# Changes to a minibinder for a C4-type zinc ribbon protein

The target was a C4-type zinc ribbon domain-containing protein from the FCB group.

Target sequence: MKEHAVKEELEHLVILNDIELLIDDLGKGNDAIERELGFDVSRKSDLEEARNRTRDKCNADLLRRYDRIRRKYGRVIAPVFDGVCYGCFQRLPTQLAQENRNEEILSCPHCGRFLYFMR

Starting binder sequence: MLKKLKKKLIKRVRESKEDPETYMISIMRLLKSILDRDDDDDDLEELKEIFEAVYREVRIKLVNKELESQ

All structures and effects on binding described here were computed rather than measured.

## Round 1: D19E and I25L

Under D19E and I25L, predicted binding was better, and this variant became the current lead. On binder helix 2, leucine kept isoleucine's contacts with target F81 and M118 and also reached R119. Loop position 19 made no lasting contact either way, so leucine's shape was the likelier, though unproven, cause.

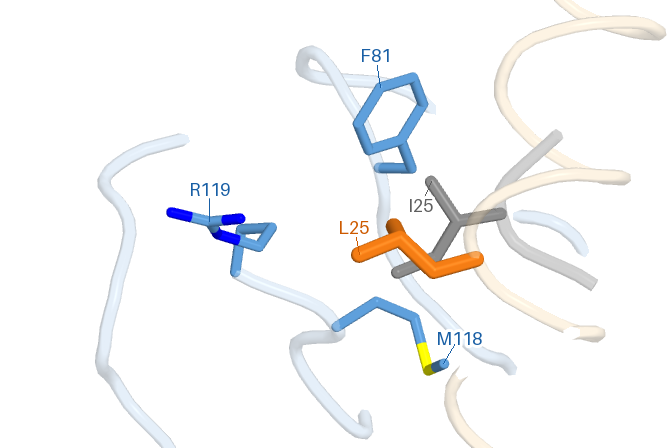
I25L beside target F81, M118 and R119, with the old side chain gray, the new one orange and target residues blue. Here and below, any dashes link polar atoms that lie close in one sampled model; the text goes by what most predictions agree on, which may be fewer bonds.

## Round 2: D39S and V63I

The D39S and V63I variant was predicted to associate less readily than the current lead and was dropped. On helix 3, valine had rested against target D18, I19 and L22, whereas isoleucine kept only L22, suggesting that the larger residue fitted poorly. Loop position 39 stayed out of the interface.

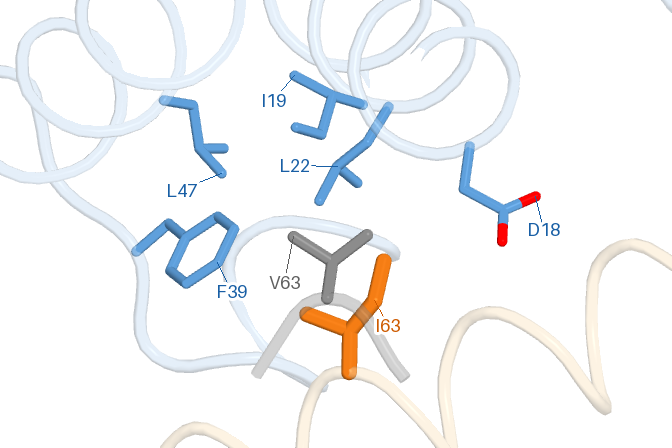
V63I near target D18, I19 and L22.

## Round 3: L25V and F51L

With L25V and F51L, predicted affinity fell sharply, and both were discarded. No reliable bound arrangement emerged. Binder L25 had covered target F81 and M118, while F51 on helix 3 had met R75, P79, Y86 and F89. Shrinking both probably left too little hydrophobic contact.

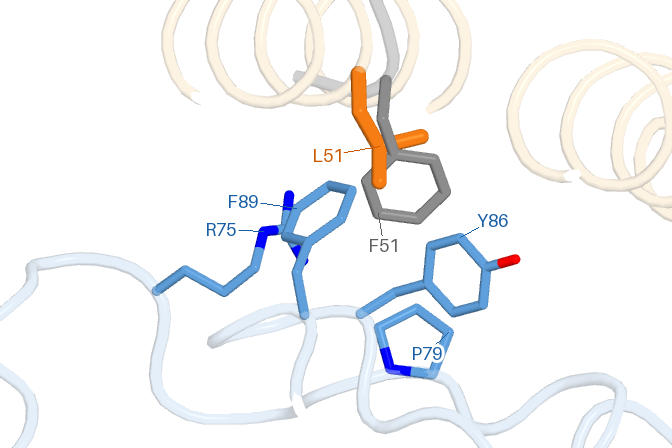
F51L with target R75, P79, Y86 and F89.

## Round 4: L25W and K32Y

Following L25W and K32Y, the target was predicted to be bound far worse, so the current lead stood. Again the binder could not be placed with confidence. Binder K32 had lain along target F81 and V84 and formed a salt bridge with D82. Bulky rings at these helix 2 positions may have crowded the surface around F81.

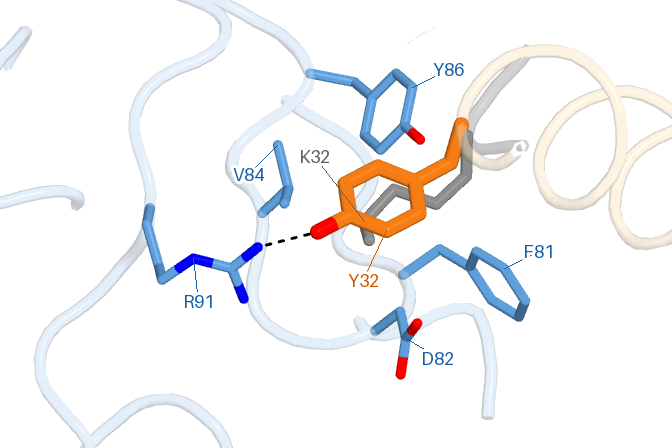
K32Y near target F81, D82 and V84.

## Round 5: Y55R and E57N

Under Y55R and E57N, predicted binding was far worse, and neither was kept. On helix 3, tyrosine had lain against target R75 and P79. Arginine lost that packing and, although it paired with target D18, put a positive charge beside R75, a plausible penalty. Binder position 57 only grazed target L37 in either form.

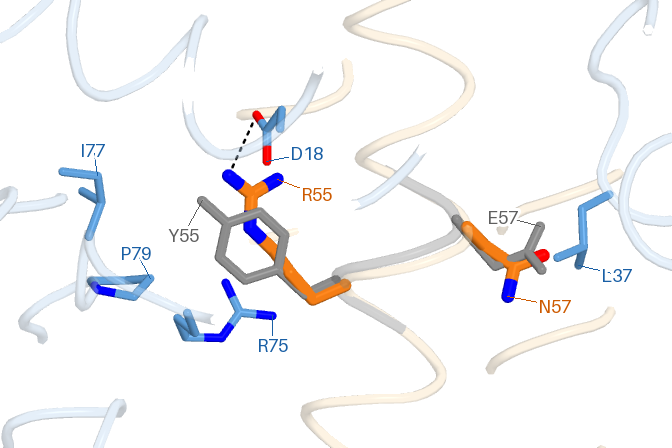
Y55R and E57N with target D18, L37, R75 and P79.

## Round 6: E66F and E68D

The E66F and E68D variant was predicted to associate more readily and became the current lead. Neither glutamate, near the end of helix 3, had held a contact. Now phenylalanine covered the hydrophobic target residues I15 and I19, aspartate formed a salt bridge with target R43, and binder L67 also met R43. Either change could have contributed by extending the interface.

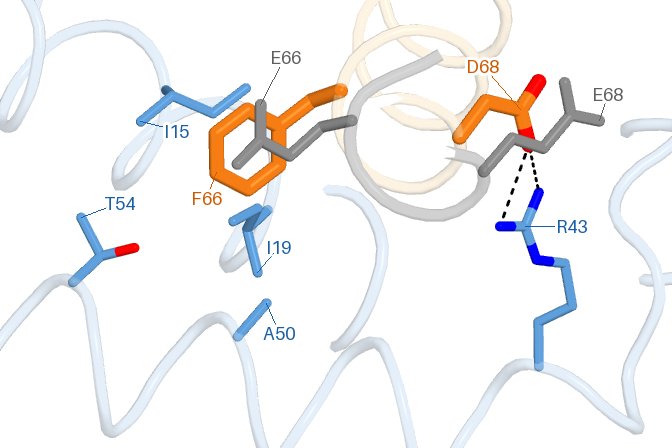
E66F and E68D with target I15, I19 and R43.

## Round 7: L44K and L62I

With L44K and L62I, both on helix 3, predicted affinity stayed about where it was, and the current lead was retained. Lysine touched target F89 as leucine had, presumably through its hydrocarbon stem. Position 62 remained peripheral, brushing target D18 and now I15.

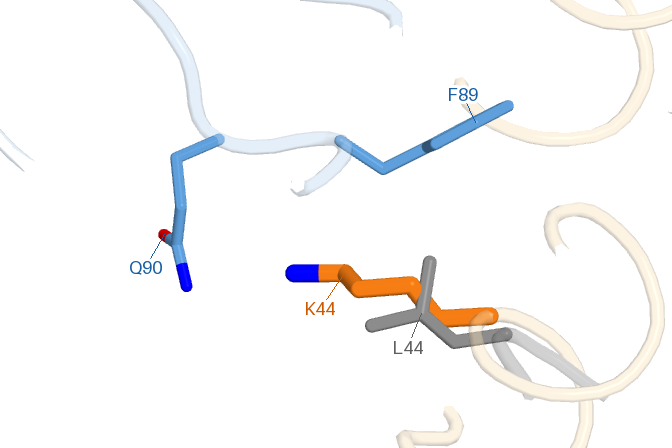
L44K beside target F89 and Q90.

## Round 8: L25R and L47Y

Following L25R and L47Y, the target was predicted to be bound worse, and the pair was rejected. Arginine gave up leucine's packing against target F81 and only skimmed M118 and R119, suggesting that a charge suited this hydrophobic patch poorly. On helix 3, tyrosine lost L47's faint contact with target F89.

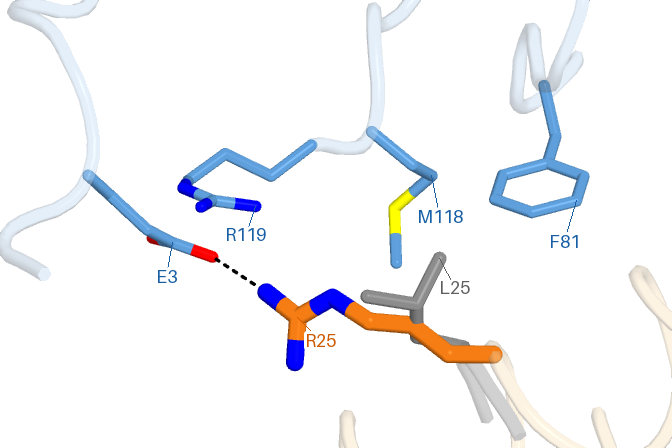
L25R near target F81, M118 and R119.

## Round 9: M28V and F51L

Under M28V and F51L, predicted binding was worse, and both were set aside. On helix 2, methionine had spanned target P79, F81, Y86 and M118 and hydrogen-bonded to Y86 through the backbone; valine kept only the packing with F81 and Y86. Leucine at 51 lost target R75 and P79. The smaller residues apparently underfilled this region.

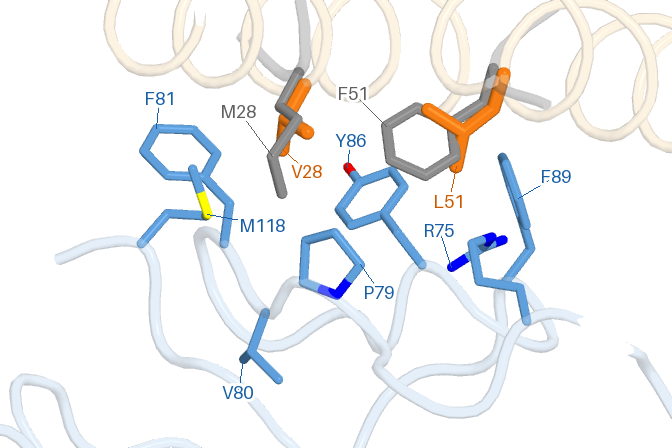
M28V and F51L among target P79, F81, Y86, F89 and M118.

## Round 10: Y55H and R59G

The Y55H and R59G variant was predicted to associate about as readily as the current lead and was not adopted. Histidine preserved the ring contacts with target R75 and P79, exchanging a hydrogen bond to D18 for one to R75. Glycine, on the next turn of helix 3, lost the salt bridge to target D18 but also removed a positive charge near R75, which may have compensated.

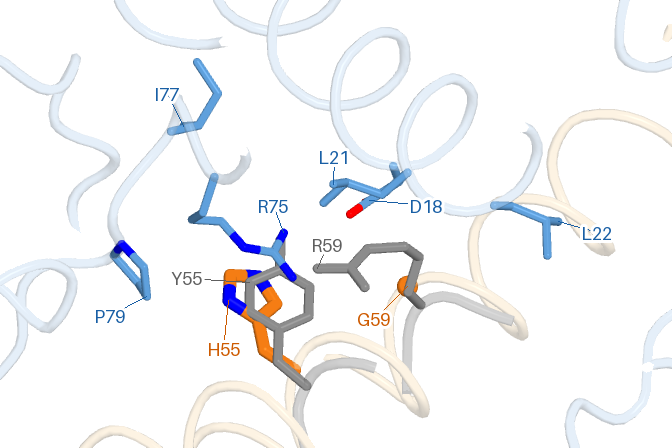
Y55H and R59G with target D18, L21, R75 and P79.

## Round 11: K32L and E57V

With K32L and E57V, predicted affinity hardly moved, so the current lead stayed. Leucine still touched target F81 and D82, shedding both the salt bridge to D82 and the repulsion from R91. Valine gained a contact with target I33, and binder R56 paired with target E34. Gains and losses may have balanced.

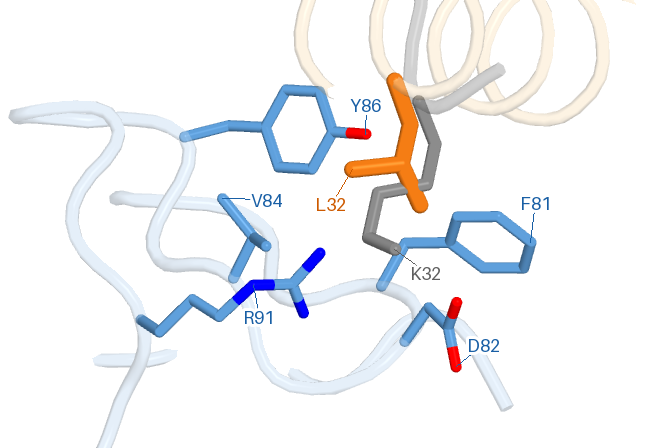
K32L near target F81, D82, V84 and R91.

## Round 12: I60P and L62I

Following I60P and L62I, the target was predicted to be bound better, and this variant became the current lead. Isoleucine 60 had packed against target L22, L37 and F39, whereas proline only brushed L22, G38 and F39. Position 62 stayed marginal. These contacts did not explain the gain, although proline can bend a helix, and nearby binder N64 gained a hydrogen bond to target R43.

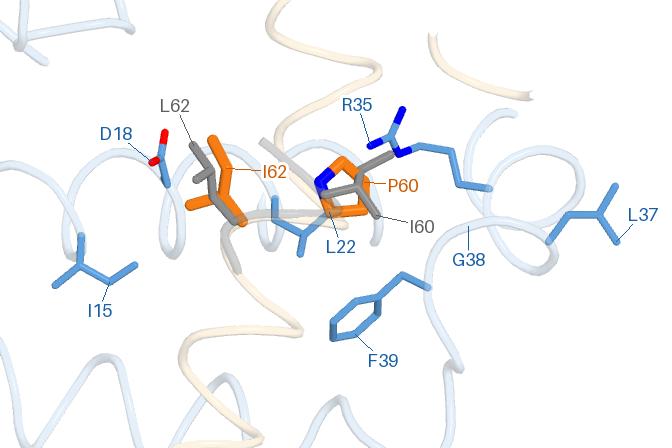
I60P and L62I with target I15, D18, L22, L37 and F39.

## Round 13: K8R and L44K

Under K8R and L44K, predicted binding was essentially unaffected, and neither was carried forward. Position 8, on helix 1, had no lasting target contact. Lysine 44 loosened the contact with target F89 and brushed Q90, apparently at little cost.

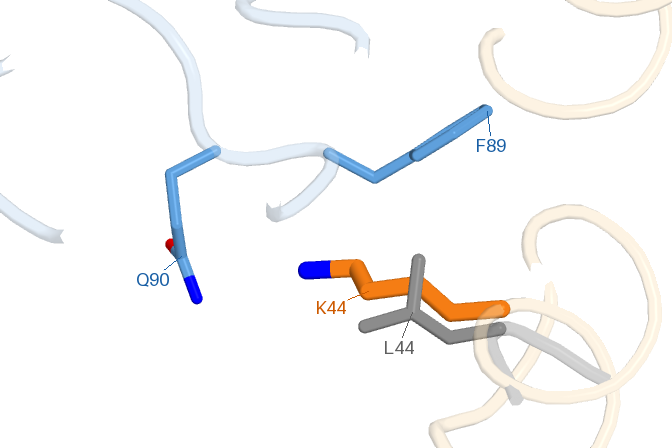
L44K next to target F89 and Q90.

## Round 14: L31F and L47R

The L31F and L47R variant was predicted to associate far less readily and was discarded. On helix 2, phenylalanine grazed target Y86 just as leucine had, while arginine lost a faint contact with F89. Binder L44 and K48 also lost their packing against target F89 and C88, respectively. Such modest losses hardly explained the drop; the leucines may have supported the binder's own fold.

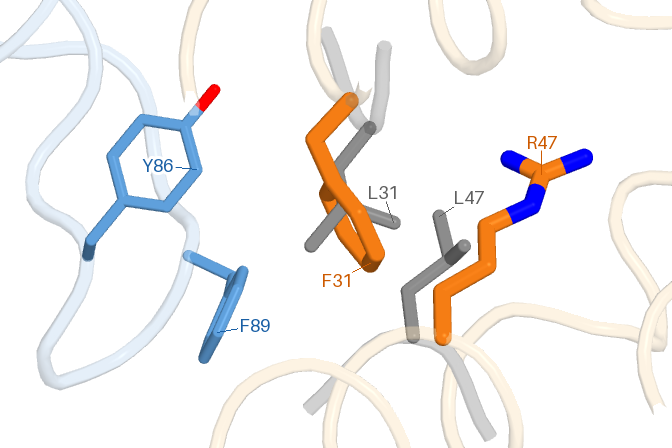
L31F and L47R near target Y86 and F89.

## Round 15: L44K and K48Q

With L44K and K48Q, predicted affinity held roughly level, and the current lead was kept. On helix 3, glutamine preserved lysine's packing against target C88 and F89 and hydrogen-bonded to the backbone of G87 instead of C88, suggesting that charge was unnecessary here. Lysine 44 again only skimmed target F89 and Q90.

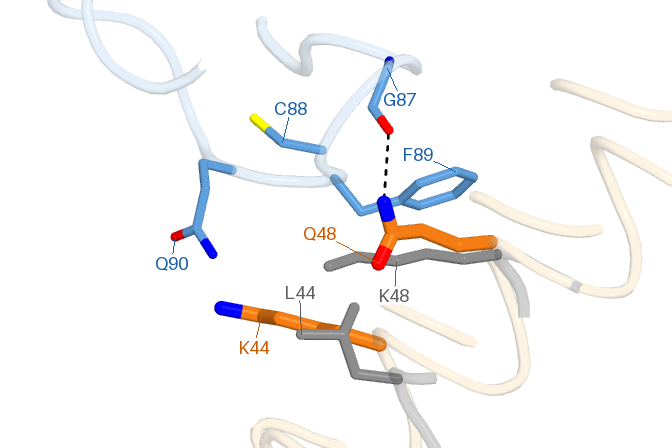
K48Q and L44K with target G87, C88, F89 and Q90.

## Round 16: V63W and L67Q

Following V63W and L67Q, the target was predicted to be bound far worse, and both were dropped. Tryptophan reached target L37 and L47 but lost D18, as did binder Y55 and R59, suggesting that its bulk displaced helix 3. Polar glutamine also gave up leucine's contacts with target F39 and R43.

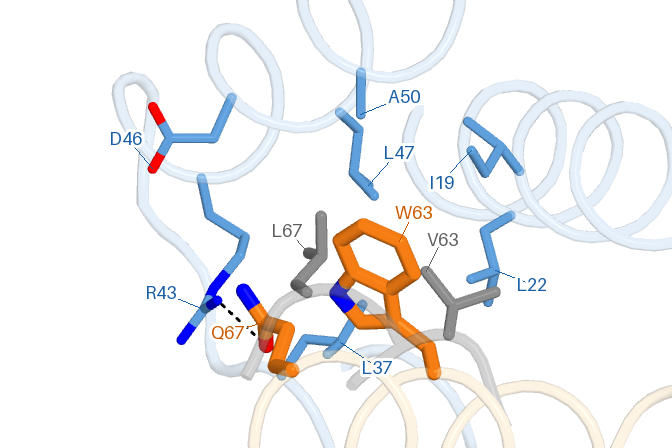
V63W and L67Q among target I19, L22, L37, R43 and L47.

## Round 17: R12E and L44K

Under R12E and L44K, predicted binding was about the same, so the current lead remained. The charge reversal on helix 1 lay outside the interface, and lysine 44 rested against target F89 as leucine had.

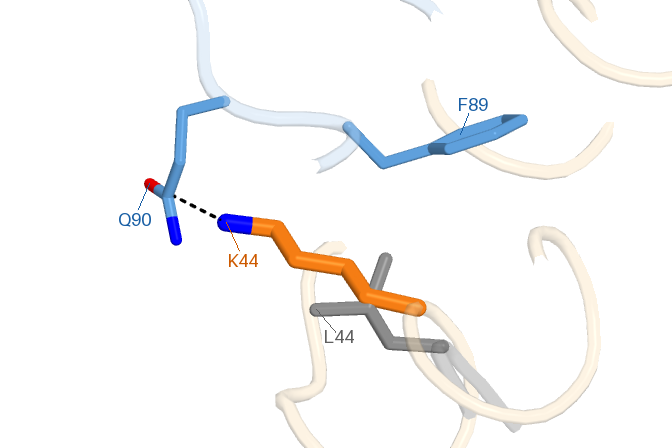
L44K alongside target F89 and Q90.

## Round 18: K3E and Y23F

The K3E and Y23F variant was predicted to associate about as readily as the current lead and was not taken up. Neither position, on helices 1 and 2 respectively, engaged the target before or after, which probably explained the indifference.

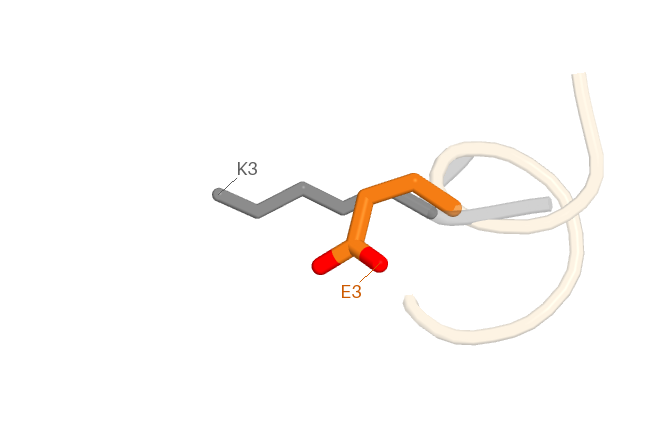
K3E, with no target residue close enough to be drawn.

## Round 19: P60I and F66E

With P60I and F66E, predicted affinity fell steeply, and both reversions were rejected. Isoleucine regained target L37, but glutamate abandoned I15 and I19. Binder V63 also lost target I19, and Y55 lost D18. The result fitted a role for the ring at 66, though the loss of proline may have shared the blame.

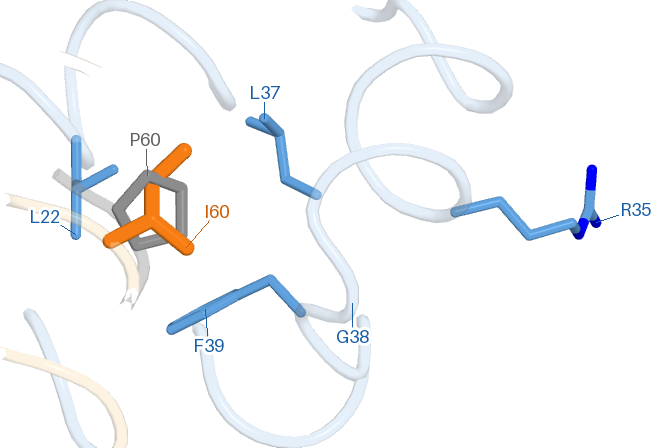
P60I near target L22, L37, G38 and F39.

## The final design and what the target favored

The best design came from round 12 and carried D19E, I25L, I60P, L62I, E66F and E68D. It was predicted to bind far better than the start, with a confidently modelled interface.

Final binder sequence: MLKKLKKKLIKRVRESKEEPETYMLSIMRLLKSILDRDDDDDDLEELKEIFEAVYREVRPKIVNKFLDSQ

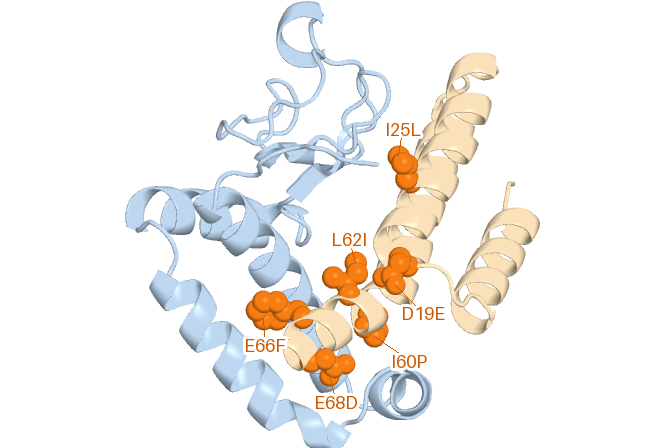
The final complex, with the target pale blue, the binder pale orange and side chains that differ from the start as orange spheres.

The predictions favored hydrophobic cover over two regions. Around target P79, F81, Y86, F89 and M118, the binder did best with leucine at 25, a long methionine at 28 and phenylalanine at 51, plus a ring at 55 against target R75. Around target I15, I19, L22 and F39, it did best with a small valine at 63, phenylalanine at 66 and leucine at 67, together with proline at 60 and an aspartate at 68 facing target R43. Because changes came in pairs, each preference remained an inference.

Binder positions 44 and 48 tolerated polar side chains, and the salt bridges from K32 and R59 could each be lost in variants of similar predicted affinity. The predictions argued against shrinking 25, 28 or 51, enlarging 63, placing bulky rings at 25 and 32, putting charges at 25, 55 or 66, and replacing the leucines at 31 and 47 together.